# Substitutions in a minibinder against Bilophila wadsworthia Dam

The target was DNA N-6-adenine-methyltransferase (Dam) from Bilophila wadsworthia.

Target sequence: MSARQDWATPWDFFRLCEKEWGPFDLDVCATKANAKVGKYFTLKDDALKQEWLGICWMNPPYGKVIGNWMNKALFEAQSGALVVCLVPLRADTRWWHASVPSADEVVLLKGRIPFIGGSGSGNPGLFPSCVVVFGHNRQKPRLVHWDWKKDLG

Starting minibinder sequence: MKARKQYRKAYEIMKKLAKKEGLEVKADRNWFYIYWKGKKIQKLKQTGTPEKLLHIFKLYLDFHRKYLR

A model of the two together, with the target as the first chain:
Amino acid sequence: MSARQDWATPWDFFRLCEKEWGPFDLDVCATKANAKVGKYFTLKDDALKQEWLGICWMNPPYGKVIGNWMNKALFEAQSGALVVCLVPLRADTRWWHASVPSADEVVLLKGRIPFIGGSGSGNPGLFPSCVVVFGHNRQKPRLVHWDWKKDLG
Amino acid sequence: MKARKQYRKAYEIMKKLAKKEGLEVKADRNWFYIYWKGKKIQKLKQTGTPEKLLHIFKLYLDFHRKYLR
């Protein structure tokens, strides 16, 4: 059974995010099978050592390493990127407090994202998700509530 | 090269902290540039409060130590 870090974003949710923040130029954390953008980094590309340009989508590996990805997103945003991150709503964690207070937006999602599993399982399981947007904002992050299923059409 | 006025104290701190890690920080009006062994490895726009930018810089130093060295 594959780890949760290989769960794929459903296309219908991604398309809503693309309408709001896109078009995306780069998917920074993908496999060939689950990439949502034509240009993407895989694990073999070692995205944490790469420059991220333009408007980026990030669905990072969850677990111990997520903080590294969030911090990288923040550095790249401070370099001029816009990075839209789909991550667990874990505001109790050290990684959240290291990076998310420097974000432009935190989007609280009504309902769970039905992630597509690496083994073919289609249900996201155990945690709520949020969208964190890193840009060049000089203010504290906006807090936004989003009932995304009402926007499916 | 000179940082924006509001960031000058943060810039002095960044230079001192970077030196301890073998890094060099340079600035122009809009950016901080981070060099390692003579090569530019990161730039950071001079936006946000000086305290936030210094926090981001410190996170970057930890990240460099752990993953980029």

All structures and effects on binding were computed, and none was tested by experiment.

## K43R, I56V and L59I

The prediction for K43R with I56V and L59I was weaker binding, so the starting design stayed. In the binder's second helix, Leu59 had rested against target Asn71, Phe75 and Ala98, whereas Ile59, branched closer to its backbone, reached only Asn71. Val56 kept target Leu74 and Phe75 and added Gln78. On the third strand, Arg43 retained a backbone hydrogen bond to target Ser79 but lost the packing there.

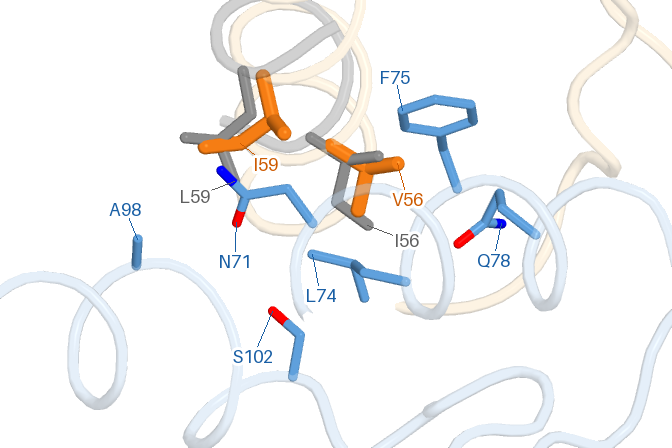
I56V and L59I near target Asn71, Leu74 and Phe75, with old side chains gray, new ones orange and target residues blue. The close-ups each come from a single predicted structure, whose polar contacts are dashed; the description keeps to bonds found in a majority of the models.

## Q6N, L53M and F63L

Judged against the starting design, this mutant's predicted hold was far looser. It could not be placed reliably on Dam. Binder Phe63 had lain against target Leu48, Lys72 and Phe75, and binder Leu53 against target Gln78, while binder Gln6 had no lasting contact. Losing the broad aromatic ring was a plausible cause, though not an isolated one.

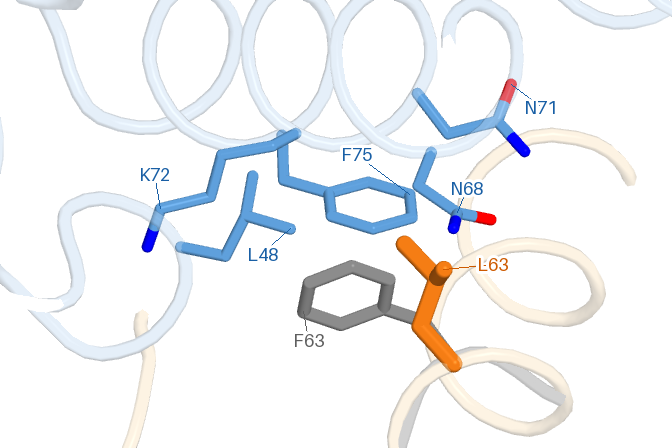
F63L overlaid on the earlier pose, beside target Leu48, Lys72 and Phe75.

## L59I and Y60N

The L59I, Y60N mutant was modeled as a much worse binder than the start. Its position on the target was uncertain. Both original side chains had touched target Phe75, and a short, polar asparagine probably covered that ring poorly compared with tyrosine.

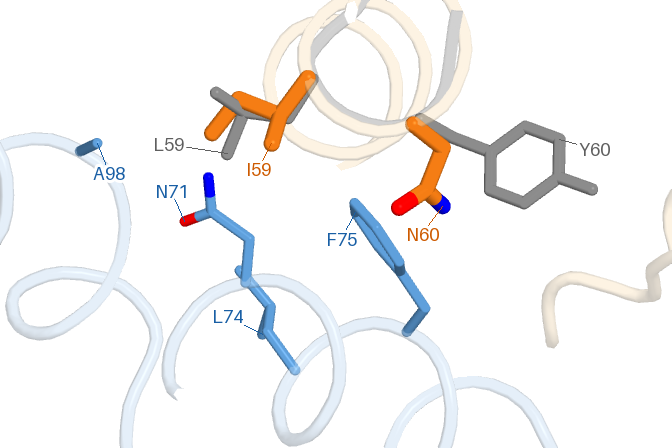
L59I and Y60N overlaid on the earlier pose, near target Asn71, Phe75 and Ala98.

## Q6F, K43R and L59F

The binder with Q6F, K43R and L59F was expected to bind far less avidly than the start. No dependable complex emerged. Phenylalanine may have been too bulky for the space that binder Leu59 occupied among target Asn71, Phe75 and Ala98, but the other substitutions could also have contributed.

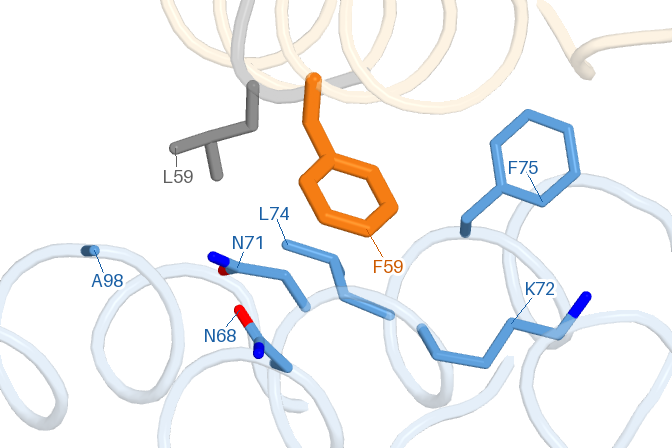
L59F among target Asn71, Phe75 and Ala98.

## K43R, K45V and L68K

For K43R, K45V and L68K, the computed verdict was far worse than the start. The binding arrangement was unresolved. Binder Lys43 and Lys45 had hydrogen bonded through their backbones to target Ser79 and Gln78, which other residues could in principle also do. Binder Leu68 had leaned on target Lys49, so a lysine there may have introduced charge repulsion.

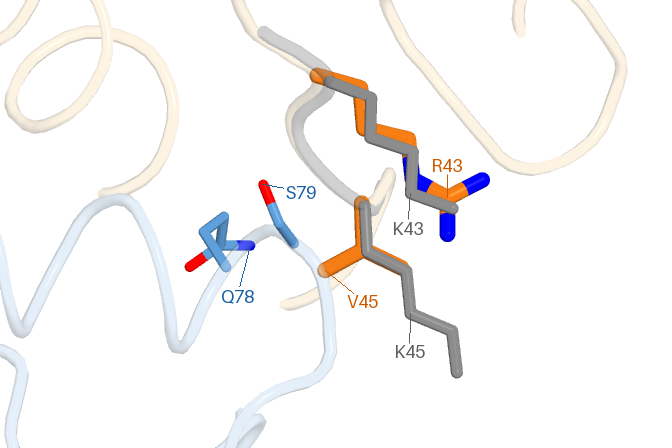
K43R and K45V overlaid on the earlier pose, beside target Gln78 and Ser79.

## K52W and I56T

Compared with the start, the K52W, I56T mutant had a looser modeled grip. Binder Lys52 had donated hydrogen bonds to the backbone of target Pro101 and Gln139, whereas the rigid tryptophan only grazed target Ser102. Thr56 still met target Leu74 and Phe75 but brought a hydroxyl to a nonpolar patch. Binder Leu53 also lost contact with target Gln78.

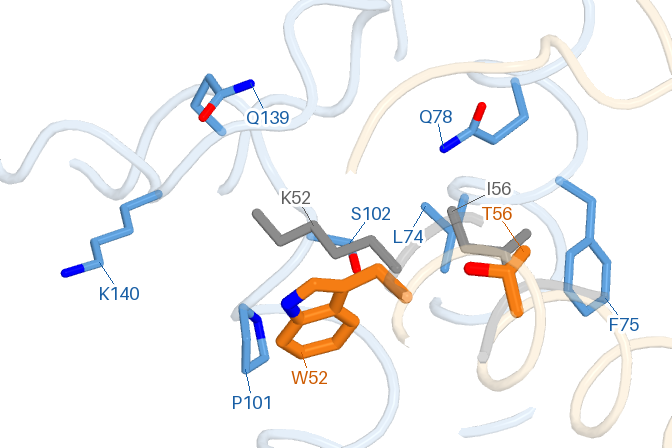
K52W and I56T with target Leu74, Phe75, Pro101 and Gln139.

## K45L and T47I

The K45L, T47I mutant was predicted to be a poorer binder than the start. Leu45 preserved the backbone hydrogen bonding to target Gln78. In the following binder loop, Thr47 had hydrogen bonded to target Gln78 and touched Arg138, while isoleucine, lacking a hydroxyl, met target His136 instead. That made position 47 the likelier source of the loss.

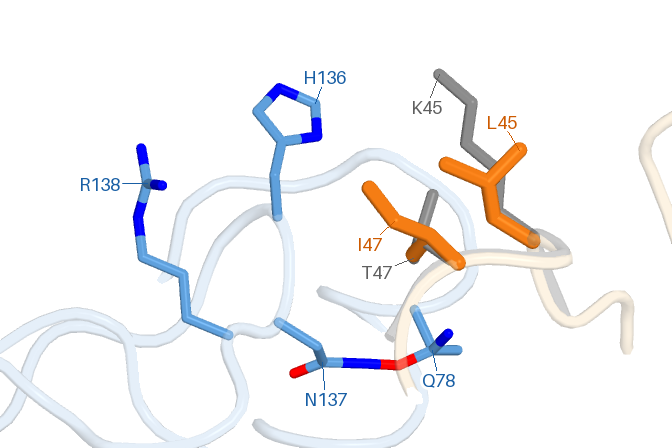
T47I and K45L near target Gln78, His136 and Arg138.

## R8E, Q42K and L59I

With R8E, Q42K and L59I, the binder was expected to bind more avidly than the start, and it became the best design so far. On the third strand, Gln42 had hydrogen bonded to target Ser79 and the backbone of Phe75. Lys42 instead lay along Phe75 and formed a salt bridge with target Glu76, which may have outweighed the like charge of nearby target Lys72.

Binder position 8 made no steady contact before or after, and Ile59 again reached only target Asn71. Binder Thr47 and Ile56 gained contacts with target Gln78. The salt bridge was the most apparent explanation, but Q42K was never tried alone.

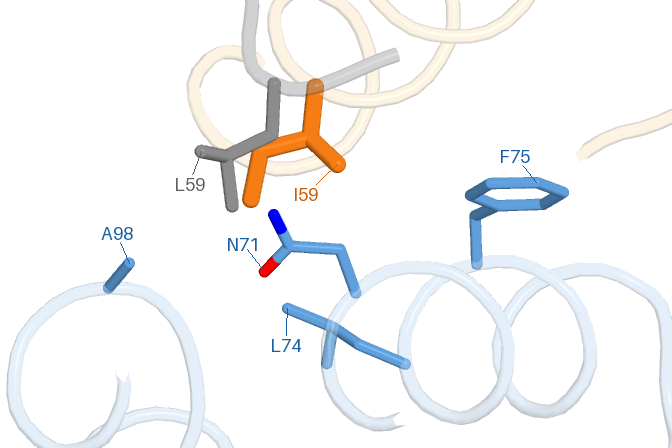
L59I beside target Asn71, Leu74, Phe75 and Ala98.

## L44V and Y67W

For L44V with Y67W, the prediction was far weaker binding than the best design so far. Binder Leu44 had sat against target Gln78, which the shorter valine hardly reached. Near the binder's C-terminus, Tyr67 had hydrogen bonded to target Asn68, whereas tryptophan only brushed that residue and target Lys49. Binder Thr47 also lost its backbone hydrogen bond to Gln78.

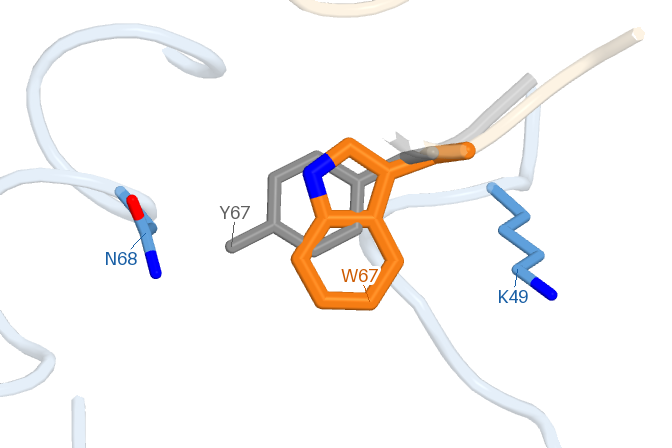
Y67W near target Lys49 and Asn68.

## K45R and F63M

Judged against the best design so far, this mutant's computed hold was much looser. Met63 kept target Phe75 but lost Leu48 and Lys72, suggesting that a slim, flexible chain could not replace the ring. Arg45 kept its backbone bonding to target Gln78 and added contact with His136. Binder Lys52 also shifted its hydrogen bonding from target Pro101 and Gln139 to Ser102.

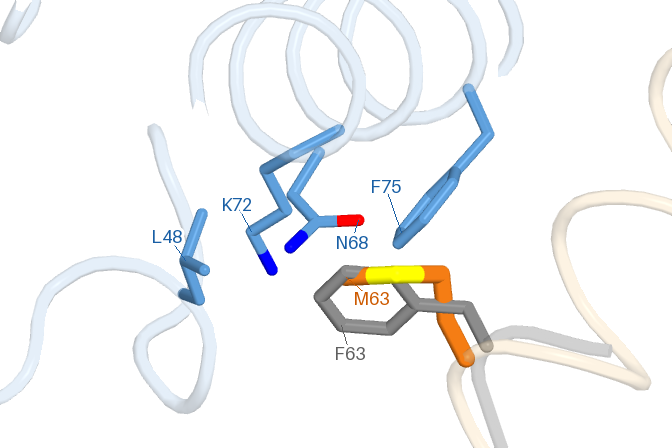
F63M among target Leu48, Lys72 and Phe75.

## N30D and Y60F

The N30D, Y60F mutant was modeled as a better binder than the best design so far, and both substitutions were carried forward. Phe60 met target Phe75 as tyrosine had, so the hydroxyl appeared dispensable. Binder position 30, in a loop, had no persistent target contact in either form, and binder Tyr67 lost its packing against target Asn68. The contacts did not explain the gain.

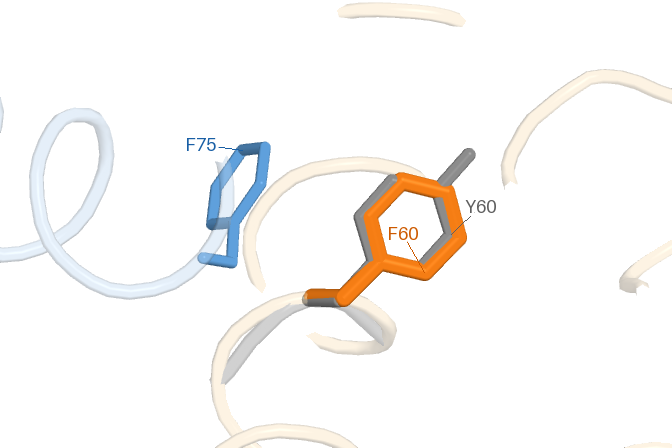
Y60F beside target Phe75.

## I56T and F63L

The binder carrying I56T and F63L was expected to bind far less avidly than the best design so far. It had no trustworthy placement on Dam. Binder Ile56 and Phe63 had both touched target Phe75, so making one polar and shrinking the other probably eroded the same hydrophobic patch.

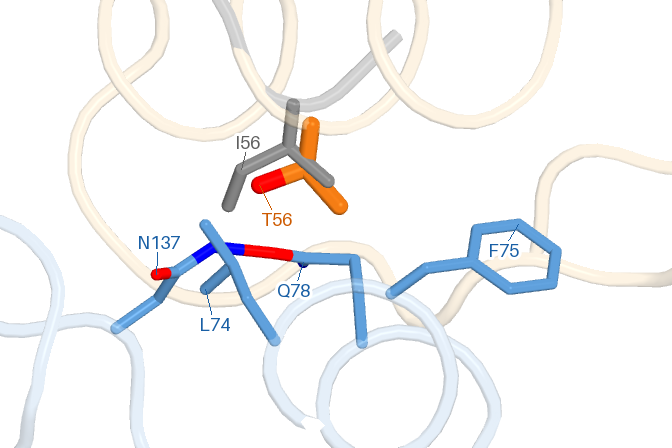
I56T near target Leu74, Phe75 and Gln78.

## I56S and L68Q

The computed call on I56S with L68Q was far worse than the best design so far. No convincing bound arrangement was found. Serine offered little of the nonpolar surface that binder Ile56 had presented to target Leu74, Phe75 and Gln78, and polar glutamine replaced the leucine beside target Lys49. Either change could have mattered.

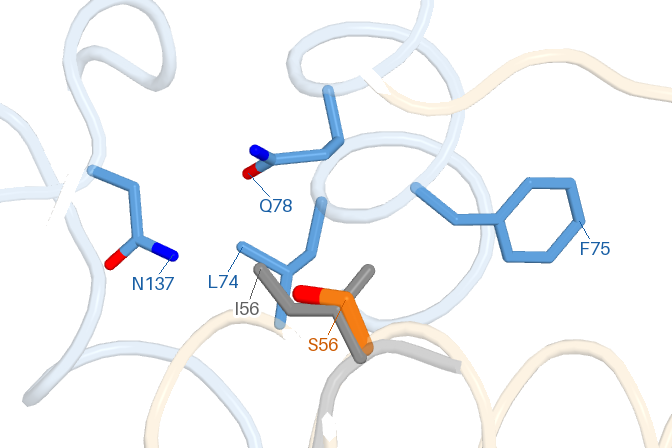
I56S overlaid on the earlier pose, near target Leu74, Phe75 and Gln78.

## F63L and Y67W

Relative to the best design so far, the F63L, Y67W mutant's predicted grip was far looser. Leu63 retained target Lys72 and Phe75 but no longer reached Leu48. Trp67 settled against target Leu48 and Lys49, where tyrosine had only skimmed Lys49 and Asn68, and binder Leu44 gained contact with target Phe75. This added packing apparently could not make up for the side chains replaced.

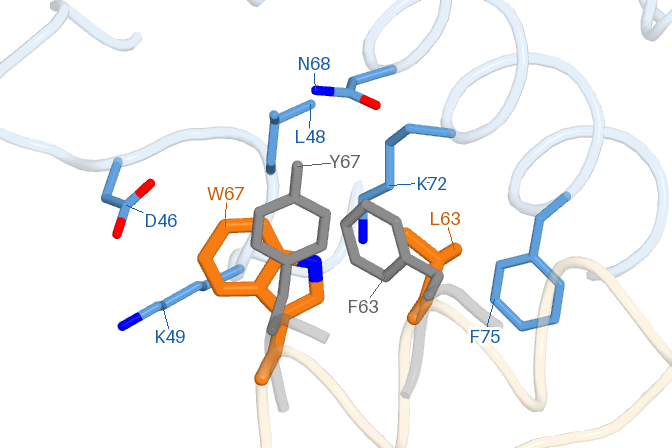
F63L and Y67W with target Leu48, Lys49, Lys72 and Phe75.

## K43R and L68R

The K43R, L68R mutant was computed to be a worse binder than the best design so far. Arg43 kept the backbone hydrogen bond to target Ser79. Arg68 lost the leucine's contact with target Lys49 and found no stable replacement, consistent with a positive side chain being unwelcome beside that lysine.

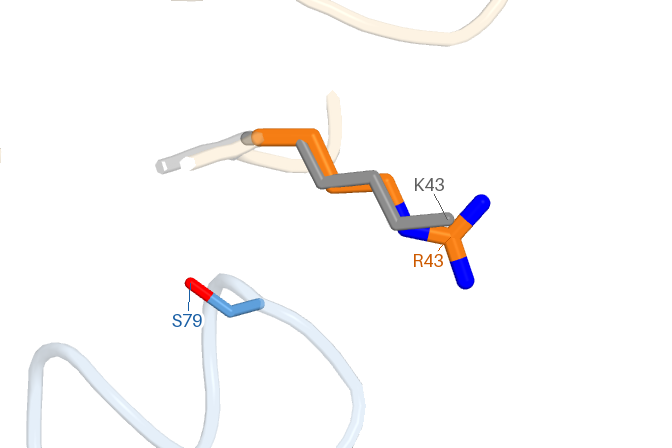
K43R beside target Ser79.

## K52M and H55F

With K52M and H55F, the binder was expected to bind much less avidly than the best design so far. Binder Lys52 had hydrogen bonded to the backbone of target Pro101, Arg138 and Gln139, and binder His55 to that of target Ala98. Neither new side chain could donate a hydrogen bond: Met52 simply touched target Asn137, and Phe55 touched Ala98. Nonpolar contact seemed a poor exchange here.

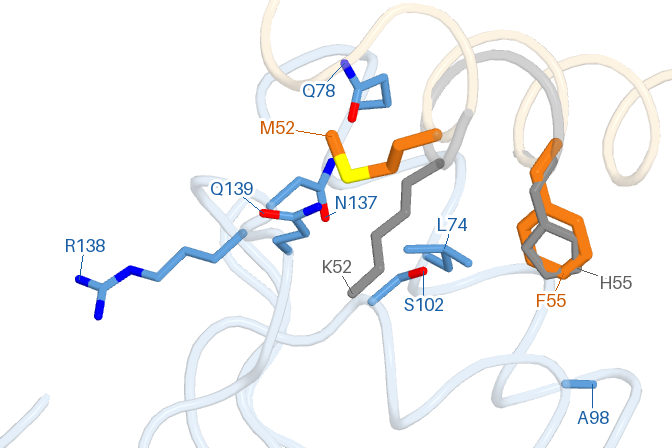
K52M and H55F near target Ala98, Asn137, Arg138 and Gln139.

## R4K and I56V

For R4K with I56V, the prediction was stronger binding, and this mutant became the best design so far. Valine, still nonpolar and branched, kept the isoleucine's contacts with target Leu74, Phe75 and Gln78. Binder position 4 had no steady contact either way, leaving the gain unexplained. I56V had earlier appeared in a losing combination, a reminder that a group's outcome need not apply to each member.

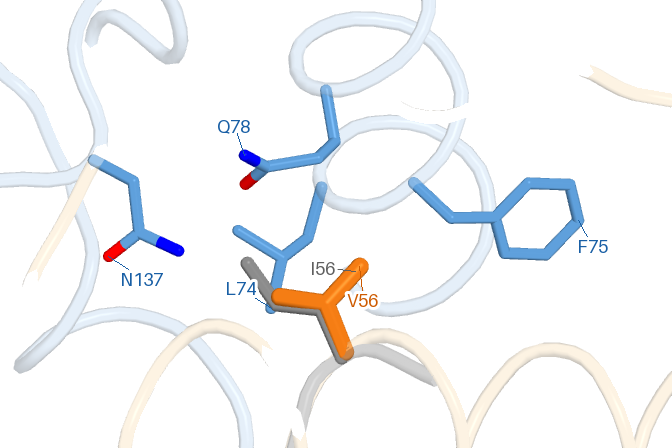
I56V beside target Leu74, Phe75 and Gln78.

## K52N and Y67K

Judged against the best design so far, this mutant's modeled hold was far looser. The shorter Asn52 hydrogen bonded to target Ser102 in place of the backbone of Pro101 and Gln139. Lys67 gave up the tyrosine's hydrogen bond to target Asn68 and made only glancing contact with the like-charged target Lys49.

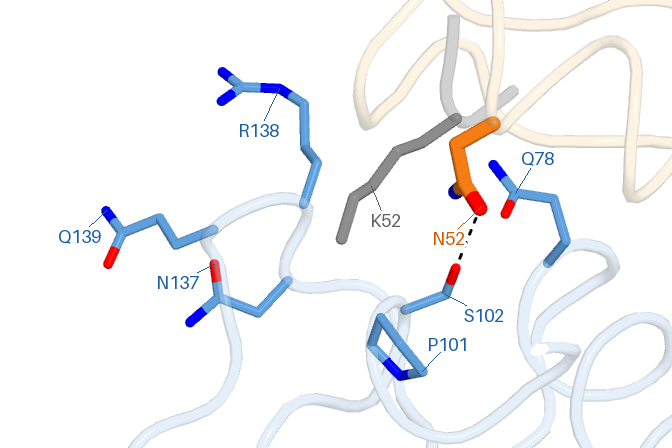
K52N near target Pro101, Ser102 and Gln139.

## The resulting design

The best design overall carried R4K, R8E, N30D, Q42K, I56V, L59I and Y60F, and was predicted to bind far better than the start, with a confidently modeled interface.

Final sequence: MKAKKQYEKAYEIMKKLAKKEGLEVKADRDWFYIYWKGKKIKKLKQTGTPEKLLHVFKIFLDFHRKYLR

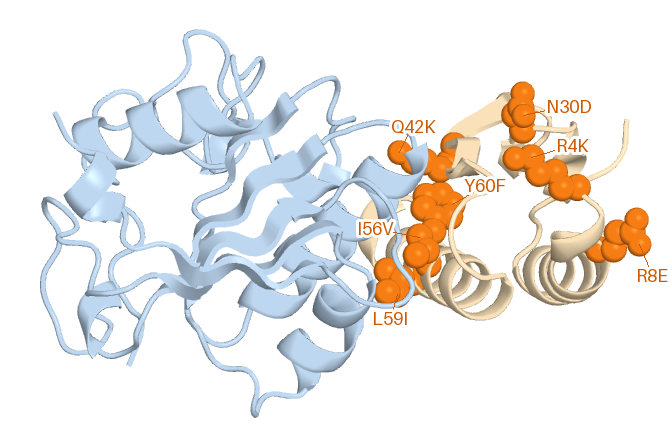
The final complex, with the target pale blue, the binder pale orange and side chains that differ from the start as orange spheres.

## What the predictions favored

The predictions favored a nonpolar face on the binder's second helix around target Phe75: valine or isoleucine at 56, isoleucine or leucine at 59, and phenylalanine at 60 and 63. Mutants with serine or threonine at 56, phenylalanine at 59, asparagine at 60, or leucine or methionine at 63 all fared worse. Substitutions always came in groups, so these and the following preferences were inferences.

Around that face, the favored binder residues were hydrogen bond donors: Lys52 and His55 for the target backbone at Pro101, Gln139 and Ala98, Thr47 for target Gln78, and Tyr67 for target Asn68. On the binder's third strand, the models favored Lys42 paired with target Glu76, Leu44 against target Gln78, and backbone hydrogen bonds from positions 43 and 45 to target Ser79 and Gln78. They argued against hydrophobic replacements at binder positions 47, 52 and 55, shorter side chains at 44 and 52, tryptophan or lysine at 67, and polar or positive replacements for Leu68 beside target Lys49.